# Editing a nanobody against a Chitinophagaceae four-helix bundle protein

The target was a four-helix bundle protein from a Chitinophagaceae bacterium, possibly one domain of a larger chain.

Target sequence: MVQTLDTLEVYNLAKSFRKDVVQIANTFPKDEKFLLTAQMKDSARSVTANIAEGYGRFHYQEAIQFCRIARGSLLETFDHLSSALDEAYITEARFCELKLLQEQLLKKINGYIAYLKRRKQEG

Starting nanobody, numbered sequentially rather than by an antibody scheme: QVQLQESGGGLVQAGGSLRLSCAASEHTDSINVMGWFRQAPGKEREFVAAINLVLDKTYYADSVKGRFTISRDNAKRTQYLQMSSLKPEDTAVYYCAASRSLLLPDFVRDADYWGQGTQVTVSS

Predicted complex (target, then binder):
Amino acid sequence: MVQTLDTLEVYNLAKSFRKDVVQIANTFPKDEKFLLTAQMKDSARSVTANIAEGYGRFHYQEAIQFCRIARGSLLETFDHLSSALDEAYITEARFCELKLLQEQLLKKINGYIAYLKRRKQEG
Amino acid sequence: QVQLQESGGGLVQAGGSLRLSCAASEHTDSINVMGWFRQAPGKEREFVAAINLVLDKTYYADSVKGRFTISRDNAKRTQYLQMSSLKPEDTAVYYCAASRSLLLPDFVRDADYWGQGTQVTVSS
């Protein structure tokens, strides 16, 4: 079976997280359309985009670098969610659930980076 | 196209137990929450239990807490509902459901995939 981006577990979790975050951002007040709403969508989309970019790279070091960028974008997205909580755009219960999900995705990204580092040493 | 197949329904006396199973077909979609709803004749479908497959966190309707347990077998893409201390009020068609969303409220409001249902009947 050919390994594809769609079979990559970290990518699929990132896509699910992105979808939920984008849907939440769309519920913010209209005056956030070009501010927090846009910023949060951009950072959430950057997570998946960077994982995909790294997956397409020939060299393992390049793939690792893109995954580190994706990790940064995930933490930026968490900061945007914290801002949404501060503005009362989301409930504390929803924020706590998203925090747990963000932590699982962070764990998956770190695991994928570790895998890539191992593959780089073997080759 | 995720397909869900329930099994394990049937007739049981009050106080008894049943275990429902729900197997998901091989698929490319990410399934992140799985669970059960039920519908008694003449009533609206209601949430019973769910498990978040990313967090391994379980959720139950108040009416079944302490009596029902949801679990999963990752290797088989299967989730189970162990029903104990069954009451006539638990009589319903039980539906397996699943969602791509990671969030429980989205699963409860609008699950993406549904099974055909399995009848559970609890006699007095």
């Amino acid at each position: 079976m050919v390994q594809t981006l769609d079979t990559l577990e970290v990518y699929n979790l990132a896509k699910s997280f992105r979808k939920d975050v984008v849907q939440i951002a769309n519920t913010f007040p209209k005056d956030e359309k070009f501010l927090l709403t846009a910023q949060m969508k951009d950072s959430a989309r950057s997570v998946t985009a960077n994982i995909a970019e790294g997956y397409g790279r020939f060299h393992y070091q390049e793939a690792i670098q893109f995954c580190r960028i994706a990790r940064g974008s995930l933490l930026e997205t968490f900061d945007h969610l914290s801002s949404a909580l501060d503005e009362a755009y989301i409930t504390e219960a929803r924020f706590c659930e998203l925090k747990l999900l963000q932590e699982q995705l962070l764990k998956k990204i770190n695991g994928y980076i570790a895998y890539l580092k191992r593959r780089k040493q073997e080759g | 196209q995720v397909q869900l197949q329930e099994s394990g329904g049937g007739l049981v006396q009050a106080g008894g137990s049943l275990r429902l199973s729900c197997a998901a077909s091989e698929h490319t979609d990410s399934i992140n929450v799985m669970g059960w709803f039920r519908q008694a004749p003449g009533k609206e479908r209601e949430f019973v239990a769910a498990i978040n497959l990313v967090l391994d966190k379980t959720y139950y309707a108040d009416s079944v807490k302490g009596r029902f347990t949801i679990s999963r077998d990752n290797a088989k893409r299967t989730q189970y509902l162990q029903m104990s201390s069954l009451k006539p009020e638990d009589t319903a068609v039980y539906y397996c459901a699943a969602s791509r969303s990671l969030l429980l409220p989205d699963f409860v409001r609008d699950a993406d995939y549904w099974g055909q249902g399995t009848q559970v009947t609890v006699s007095s």

All structures and binding outcomes here were computational predictions, and none was measured in an assay.

## 1. L55I

Relative to the starting design, which served as the first template, L55I seemed in the prediction to disfavor complex formation. L55, in the binder's CDR2, lay against the target's L100 and L101, and isoleucine reached the same residues. Elsewhere, the binder's K57 gained a salt bridge to the target's E97, while the binder's L103 shifted from E97 to the target's R94.

These contacts did not readily explain the loss. Isoleucine branches closer to the backbone than leucine, so it may have fitted this hydrophobic patch less comfortably. The template kept L55.

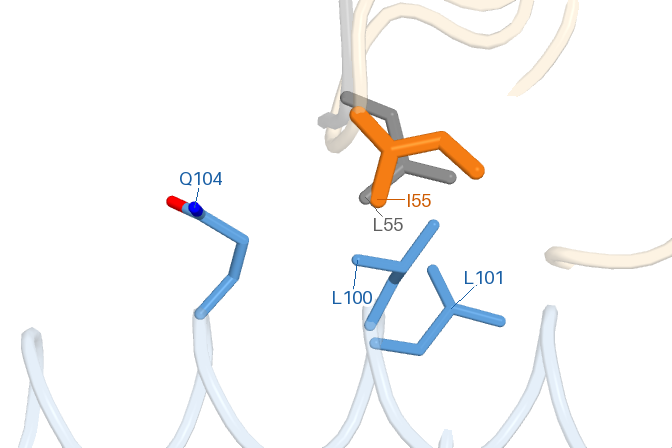
L55I beside the target's L100, L101 and Q104, with the old side chain in gray, the new one in orange and target residues in blue. Here and below, any dashes link polar atoms that lie close in one sampled model; some don't hold up in repeat predictions, and the text doesn't count them.

## 2. P105R

The P105R variant was predicted to leave the binder much less able to bind. P105, in CDR3, had only grazed the target's R94 and E97, and with arginine there the binder could no longer be placed with confidence.

Arginine might in principle have paired with E97, but it also brought a long, positively charged side chain close to R94. Repulsion or crowding was a plausible cause, although there was no reliable structure to check. The edit was dropped.

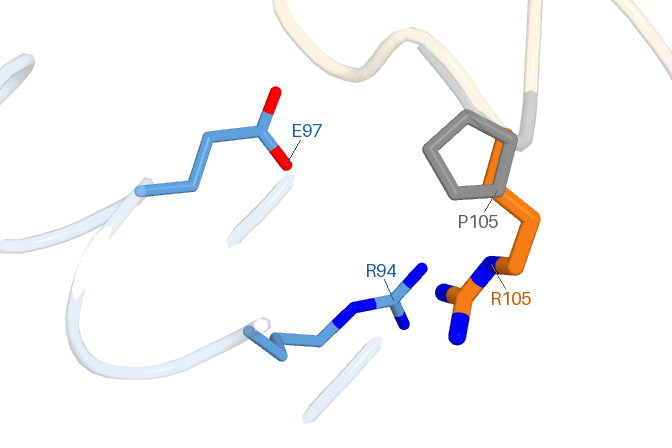
P105R laid onto the template's pose, near the target's R94 and E97.

## 3. P105L

There was reason to expect that P105L made binding neither stronger nor weaker. Like proline, leucine only brushed the target's R94 and E97, and it also came just within reach of A93. Next door, the backbone of the binder's L104 gained a hydrogen bond to the target's E97.

The loop therefore seemed not to need proline's rigid ring, but a larger hydrophobic side chain found little to bury against these charged neighbors. The template stayed as it was.

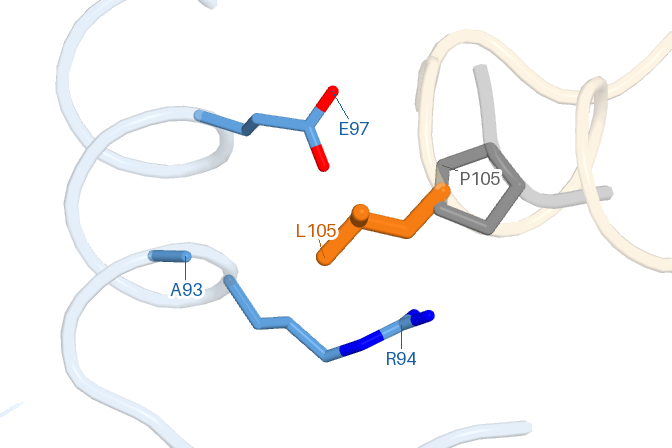
P105L with the target's A93, R94 and E97.

## 4. S30I and N52V

The computed verdict on S30I with N52V was greatly reduced binding. In the template, S30 of CDR1 sat lightly against the target's N12 and S16, and N52 of CDR2 made marginal contact with the target's L101. The variant had no dependable bound arrangement.

Both edits replaced a small polar side chain with a branched hydrophobic one. Isoleucine may have suited the polar surface poorly, or asparagine may have helped to shape CDR2, but the effects could not be separated. Neither edit was kept.

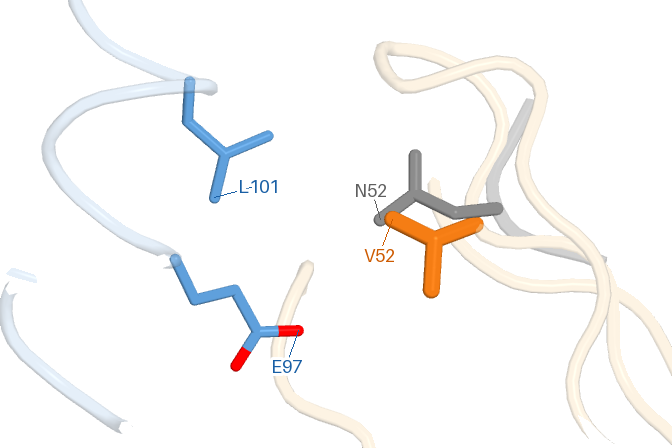
N52V superimposed on the template's pose, with the target's E97 and L101.

## 5. Y59H and L103K

With Y59H and L103K installed, the nanobody was expected to prove a far inferior binder. Its Y59, in CDR2, had merely skimmed the target's E97, whereas its L103, in CDR3, had nestled against D20, E97 and L98. No trustworthy complex emerged for the variant.

The acidic neighbors might have looked inviting for lysine, but leucine probably used their carbon stems, together with L98, as a nonpolar seat. A charged group would be costly to bury there. That made L103K the likelier culprit, though Y59H could have contributed, and both were discarded.

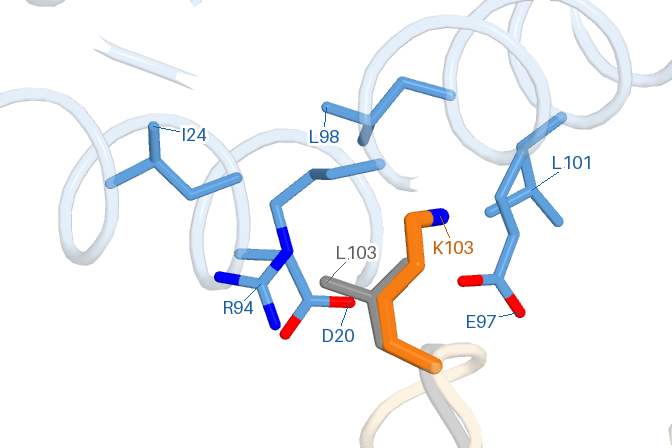
L103K laid onto the template's pose, among the target's D20, I24, R94, E97, L98 and L101.

## 6. Y59M and R100L

With Y59M and R100L in place, the binder appeared in the prediction to outbind the template. R100, in CDR3, had held its positive charge close to the target's K19, and leucine replaced that encounter with a light touch on S16 and K19. At binder position 59, methionine gave up tyrosine's faint contact with the target's E97 and found no lasting partner.

The rest of CDR3 also adjusted. L103 added packing against the target's R94, the L104 backbone hydrogen-bonded to E97, and P105 settled onto E97. The binder's D106 no longer sat close to the like-charged D20 of the target.

Relief of charge repulsion was an attractive explanation, but neither edit was tested alone. Both were carried into the new template.

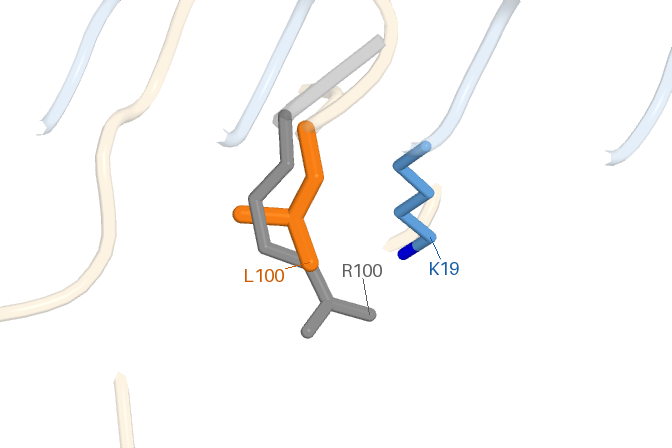
R100L next to the target's K19.

## 7. S30D

Against the updated template, S30D seemed to strongly disfavor the modelled complex. The binder's serine had made only glancing contact with the target's N12 and S16, yet aspartate left the docking uncertain.

So light a contact did not explain so large an effect. Together with the variant containing S30I, it suggested that this spot might have room only for something small and neutral. S30 was retained.

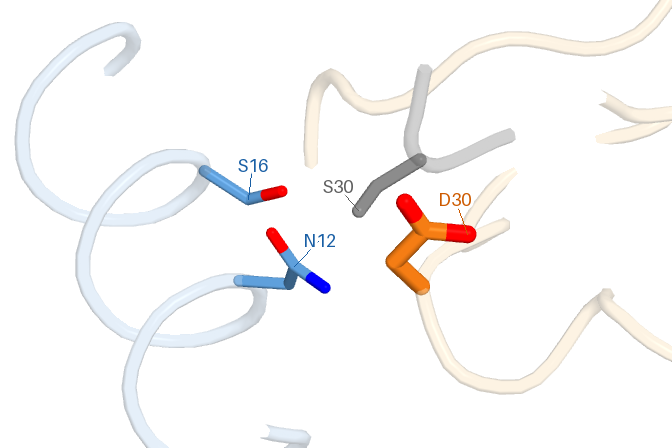
S30D near the target's N12 and S16.

## 8. L103F

The L103F variant was thought, on the computed evidence, to be far less able to bind. In this template the binder's L103 rested against the target's D20, R94, E97 and L98. Phenylalanine gave no convincing placement of the binder.

Hydrophobicity alone was evidently insufficient. A broad, rigid ring probably could not occupy the space that leucine filled between the target's helices. The edit was not kept.

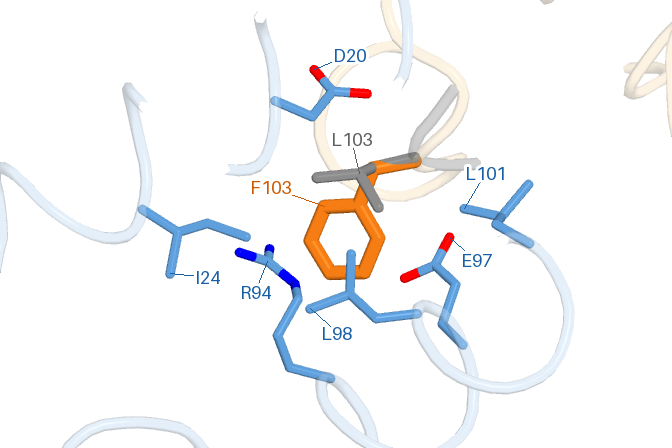
L103F set into the template's pose, with the target's D20, I24, R94, E97, L98 and L101.

## 9. P105N

The prediction gave reason to expect that P105N made binding stronger. The binder's proline had simply leaned on the target's E97, whereas asparagine hydrogen-bonded to it through both backbone and side chain. The binder's L103 lost its packing against the target's R94, an apparently affordable cost.

Proline has no backbone NH to donate, and asparagine supplies one along with a side-chain amide, both well suited to a carboxylate. Leucine and arginine also have that NH but had brought no gain on the earlier template, so the short, neutral, polar side chain probably mattered. P105N joined the template.

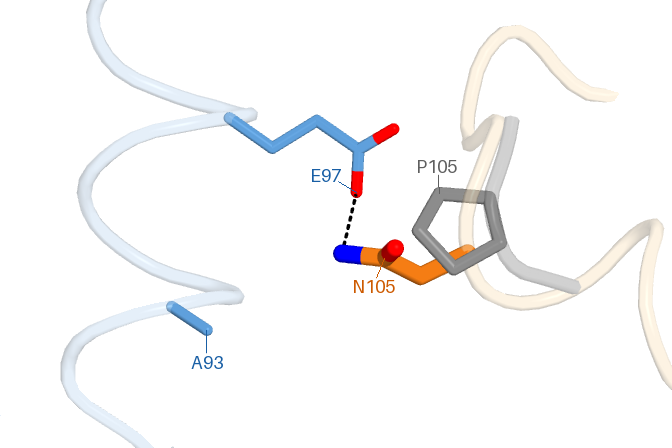
P105N with the target's A93 and E97.

## 10. S101D and N105E

The predicted verdict on S101D with N105E was sharply reduced binding. The binder's S101, in CDR3, had hydrogen-bonded to the target's D20, and its N105 to the target's E97. With both replaced, no binding mode could be assigned reliably.

Each edit turned a hydrogen-bond donor into a carboxylate facing another carboxylate. Either could have caused repulsion, and this variant could not apportion the blame. Neither was carried forward.

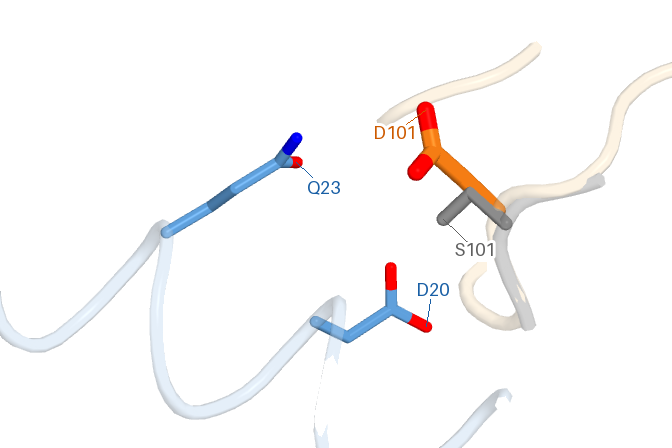
S101D laid onto the template's pose, near the target's D20 and Q23.

## 11. N52D and S101K

With N52D and S101K installed, the binder was predicted to be markedly inferior. Its N52 had sat at the fringe of the target's L101, and its S101 had bonded to the target's D20. The variant's position on the target was unresolved.

Lysine could in principle pair with D20, but it is much longer than serine, and the target's K19 lay nearby. Aspartate at binder position 52 meanwhile put a charge beside a hydrophobic residue. Either might have been responsible, and the template was unchanged.

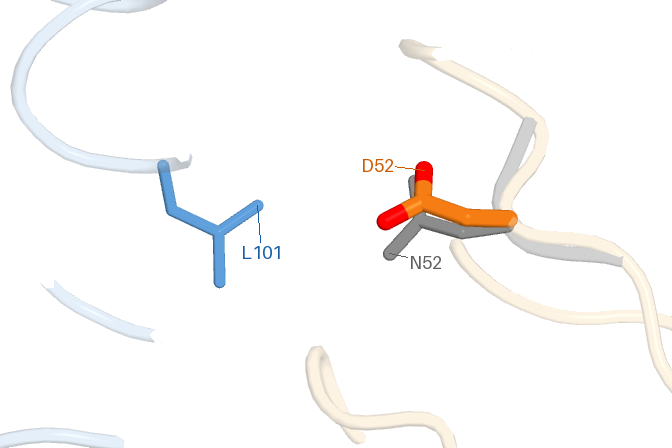
N52D superimposed on the template's pose, beside the target's L101.

## 12. L104I and D106E

With L104I and D106E in place, the modelled binder appeared to underperform the template badly. Both edited CDR3 positions kept their interactions: I104 still made a backbone hydrogen bond to the target's E97, and E106, like D106, formed a salt bridge with the target's R94. The binder's V54, in CDR2, even gained packing on the target's L101.

Between the edited residues, however, N105 lost its hydrogen bonding to E97. A differently branched neighbor on one side or a longer acid on the other may have pulled it out of position. Both edits were dropped, conservative as they looked.

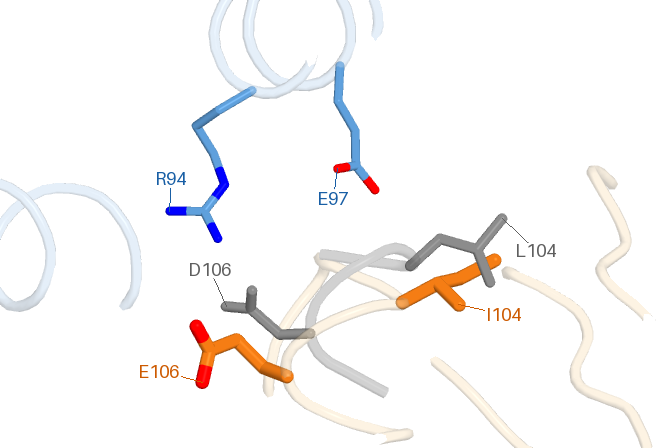
L104I and D106E with the target's R94 and E97.

## 13. L103S

Relative to the template, L103S seemed to weigh heavily against complex formation in the prediction. The binder's leucine had been seated on the target's D20, E97 and L98, and serine yielded no credible docked structure.

Serine probably left that space unfilled. Taken with phenylalanine and, less cleanly, lysine, this pointed to a site that needed an aliphatic side chain of about leucine's size. L103 stayed.

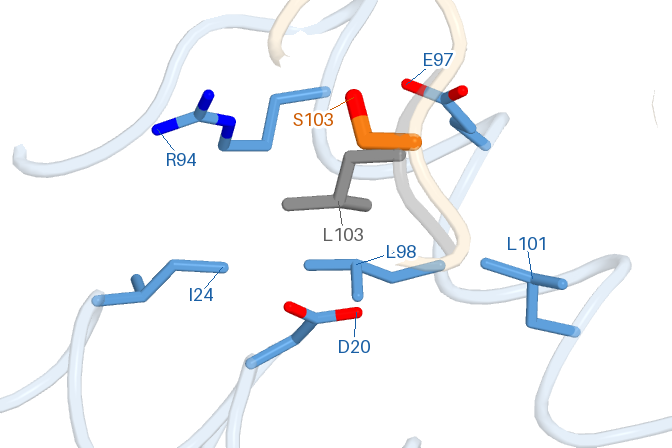
L103S laid onto the template's pose, among the target's D20, I24, R94, E97, L98 and L101.

## 14. S101H and D106E

The variant with S101H and D106E was expected to be much less able to bind. Histidine preserved serine's hydrogen bond to the target's D20 and added packing against K19. The binder also gained contacts from S30 to the target's N12, from V54 to L101, and from its L100 backbone to S16.

Against that, E106 lost the salt bridge that D106 had made, only grazing the target's Q23 and R94, and the binder's N105 again let go of E97. This loss occurred in both variants containing D106E, which cast suspicion on the longer acid without isolating it. The added contacts did not compensate, and neither edit was kept.

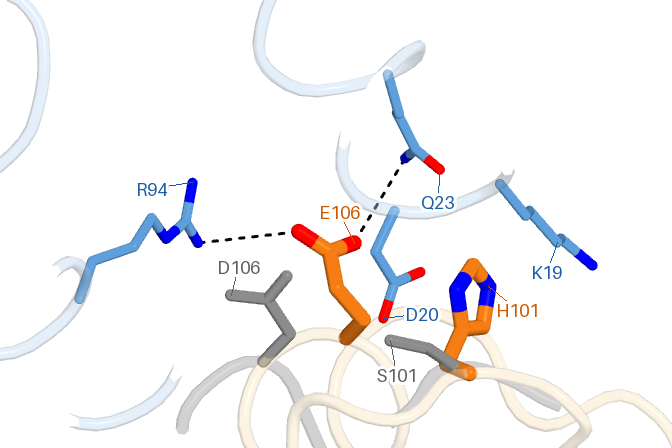
S101H and D106E with the target's K19, D20, Q23 and R94.

## 15. S101D

There was reason to expect that S101D alone made binding far weaker. The binder's serine had hydrogen-bonded to the target's D20, and with aspartate the complex could not be modelled with any assurance.

The likely cause was a lost donor combined with adjacent negative charges. This edit could by itself have accounted for the result of variant 10, leaving the effect of N105E unknown. The template kept S101.

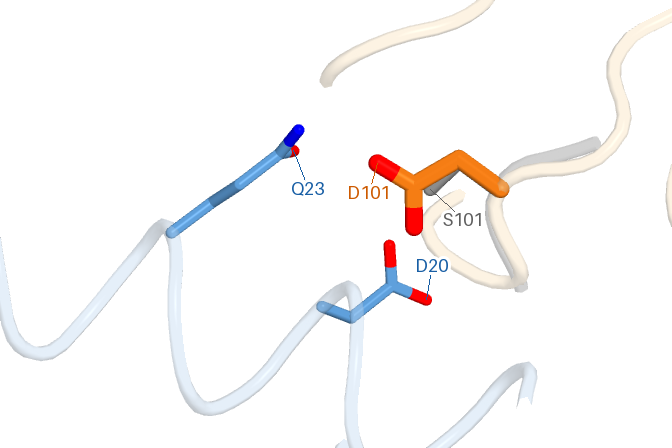
S101D placed on the template's pose, with the target's D20 and Q23.

## The final design

The best design was variant 9, carrying Y59M, R100L and P105N. It was predicted to bind far better than the starting nanobody, with a confidently modelled interface.

Final sequence: QVQLQESGGGLVQAGGSLRLSCAASEHTDSINVMGWFRQAPGKEREFVAAINLVLDKTMYADSVKGRFTISRDNAKRTQYLQMSSLKPEDTAVYYCAASLSLLLNDFVRDADYWGQGTQVTVSS

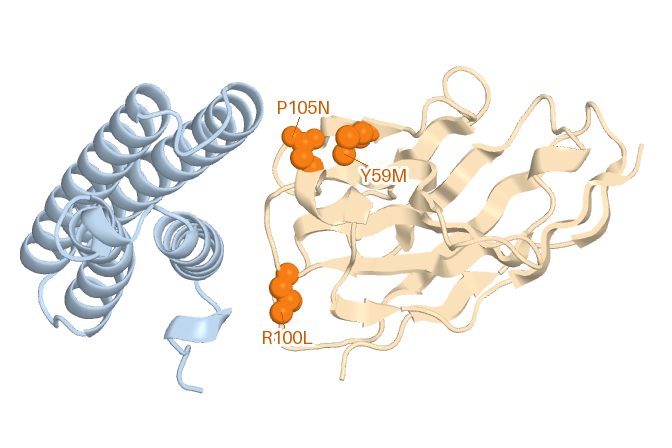
The whole final complex, with the target in pale blue, the binder in pale orange and side chains that differ from the start as orange spheres.

## What this target wants from a binder

The predictions favored a hydrophobic core, held against the target's helices by well-placed polar contacts. In CDR3, the binder's L102, never edited, lay against the target's L13, S16, F17 and L101 and bonded to D20 through its backbone. L103 sat on the target's D20, E97 and L98, where neither a ring nor a small polar residue was tolerated. From CDR2, V54 covered the target's L13 and Q104, and L55, preferred over isoleucine, covered L100, L101 and Q104.

Around that core, the predictions favored compact, neutral hydrogen-bond donors: the binder's S101 for the target's D20, and N105, supported by the L104 backbone, for E97. The binder's N32 in CDR1 bonded to the target's S16, and D106 paired with R94. Leucine at binder position 100 and methionine at 59 were favored as a pair.

The things to avoid were an acid at binder position 30 or 101, arginine at 105, and edits to neighboring residues that pulled N105 away from E97. Like charges facing each other generally looked unhelpful, although the binder's R109 remained near the target's R94 in the final design and was never varied.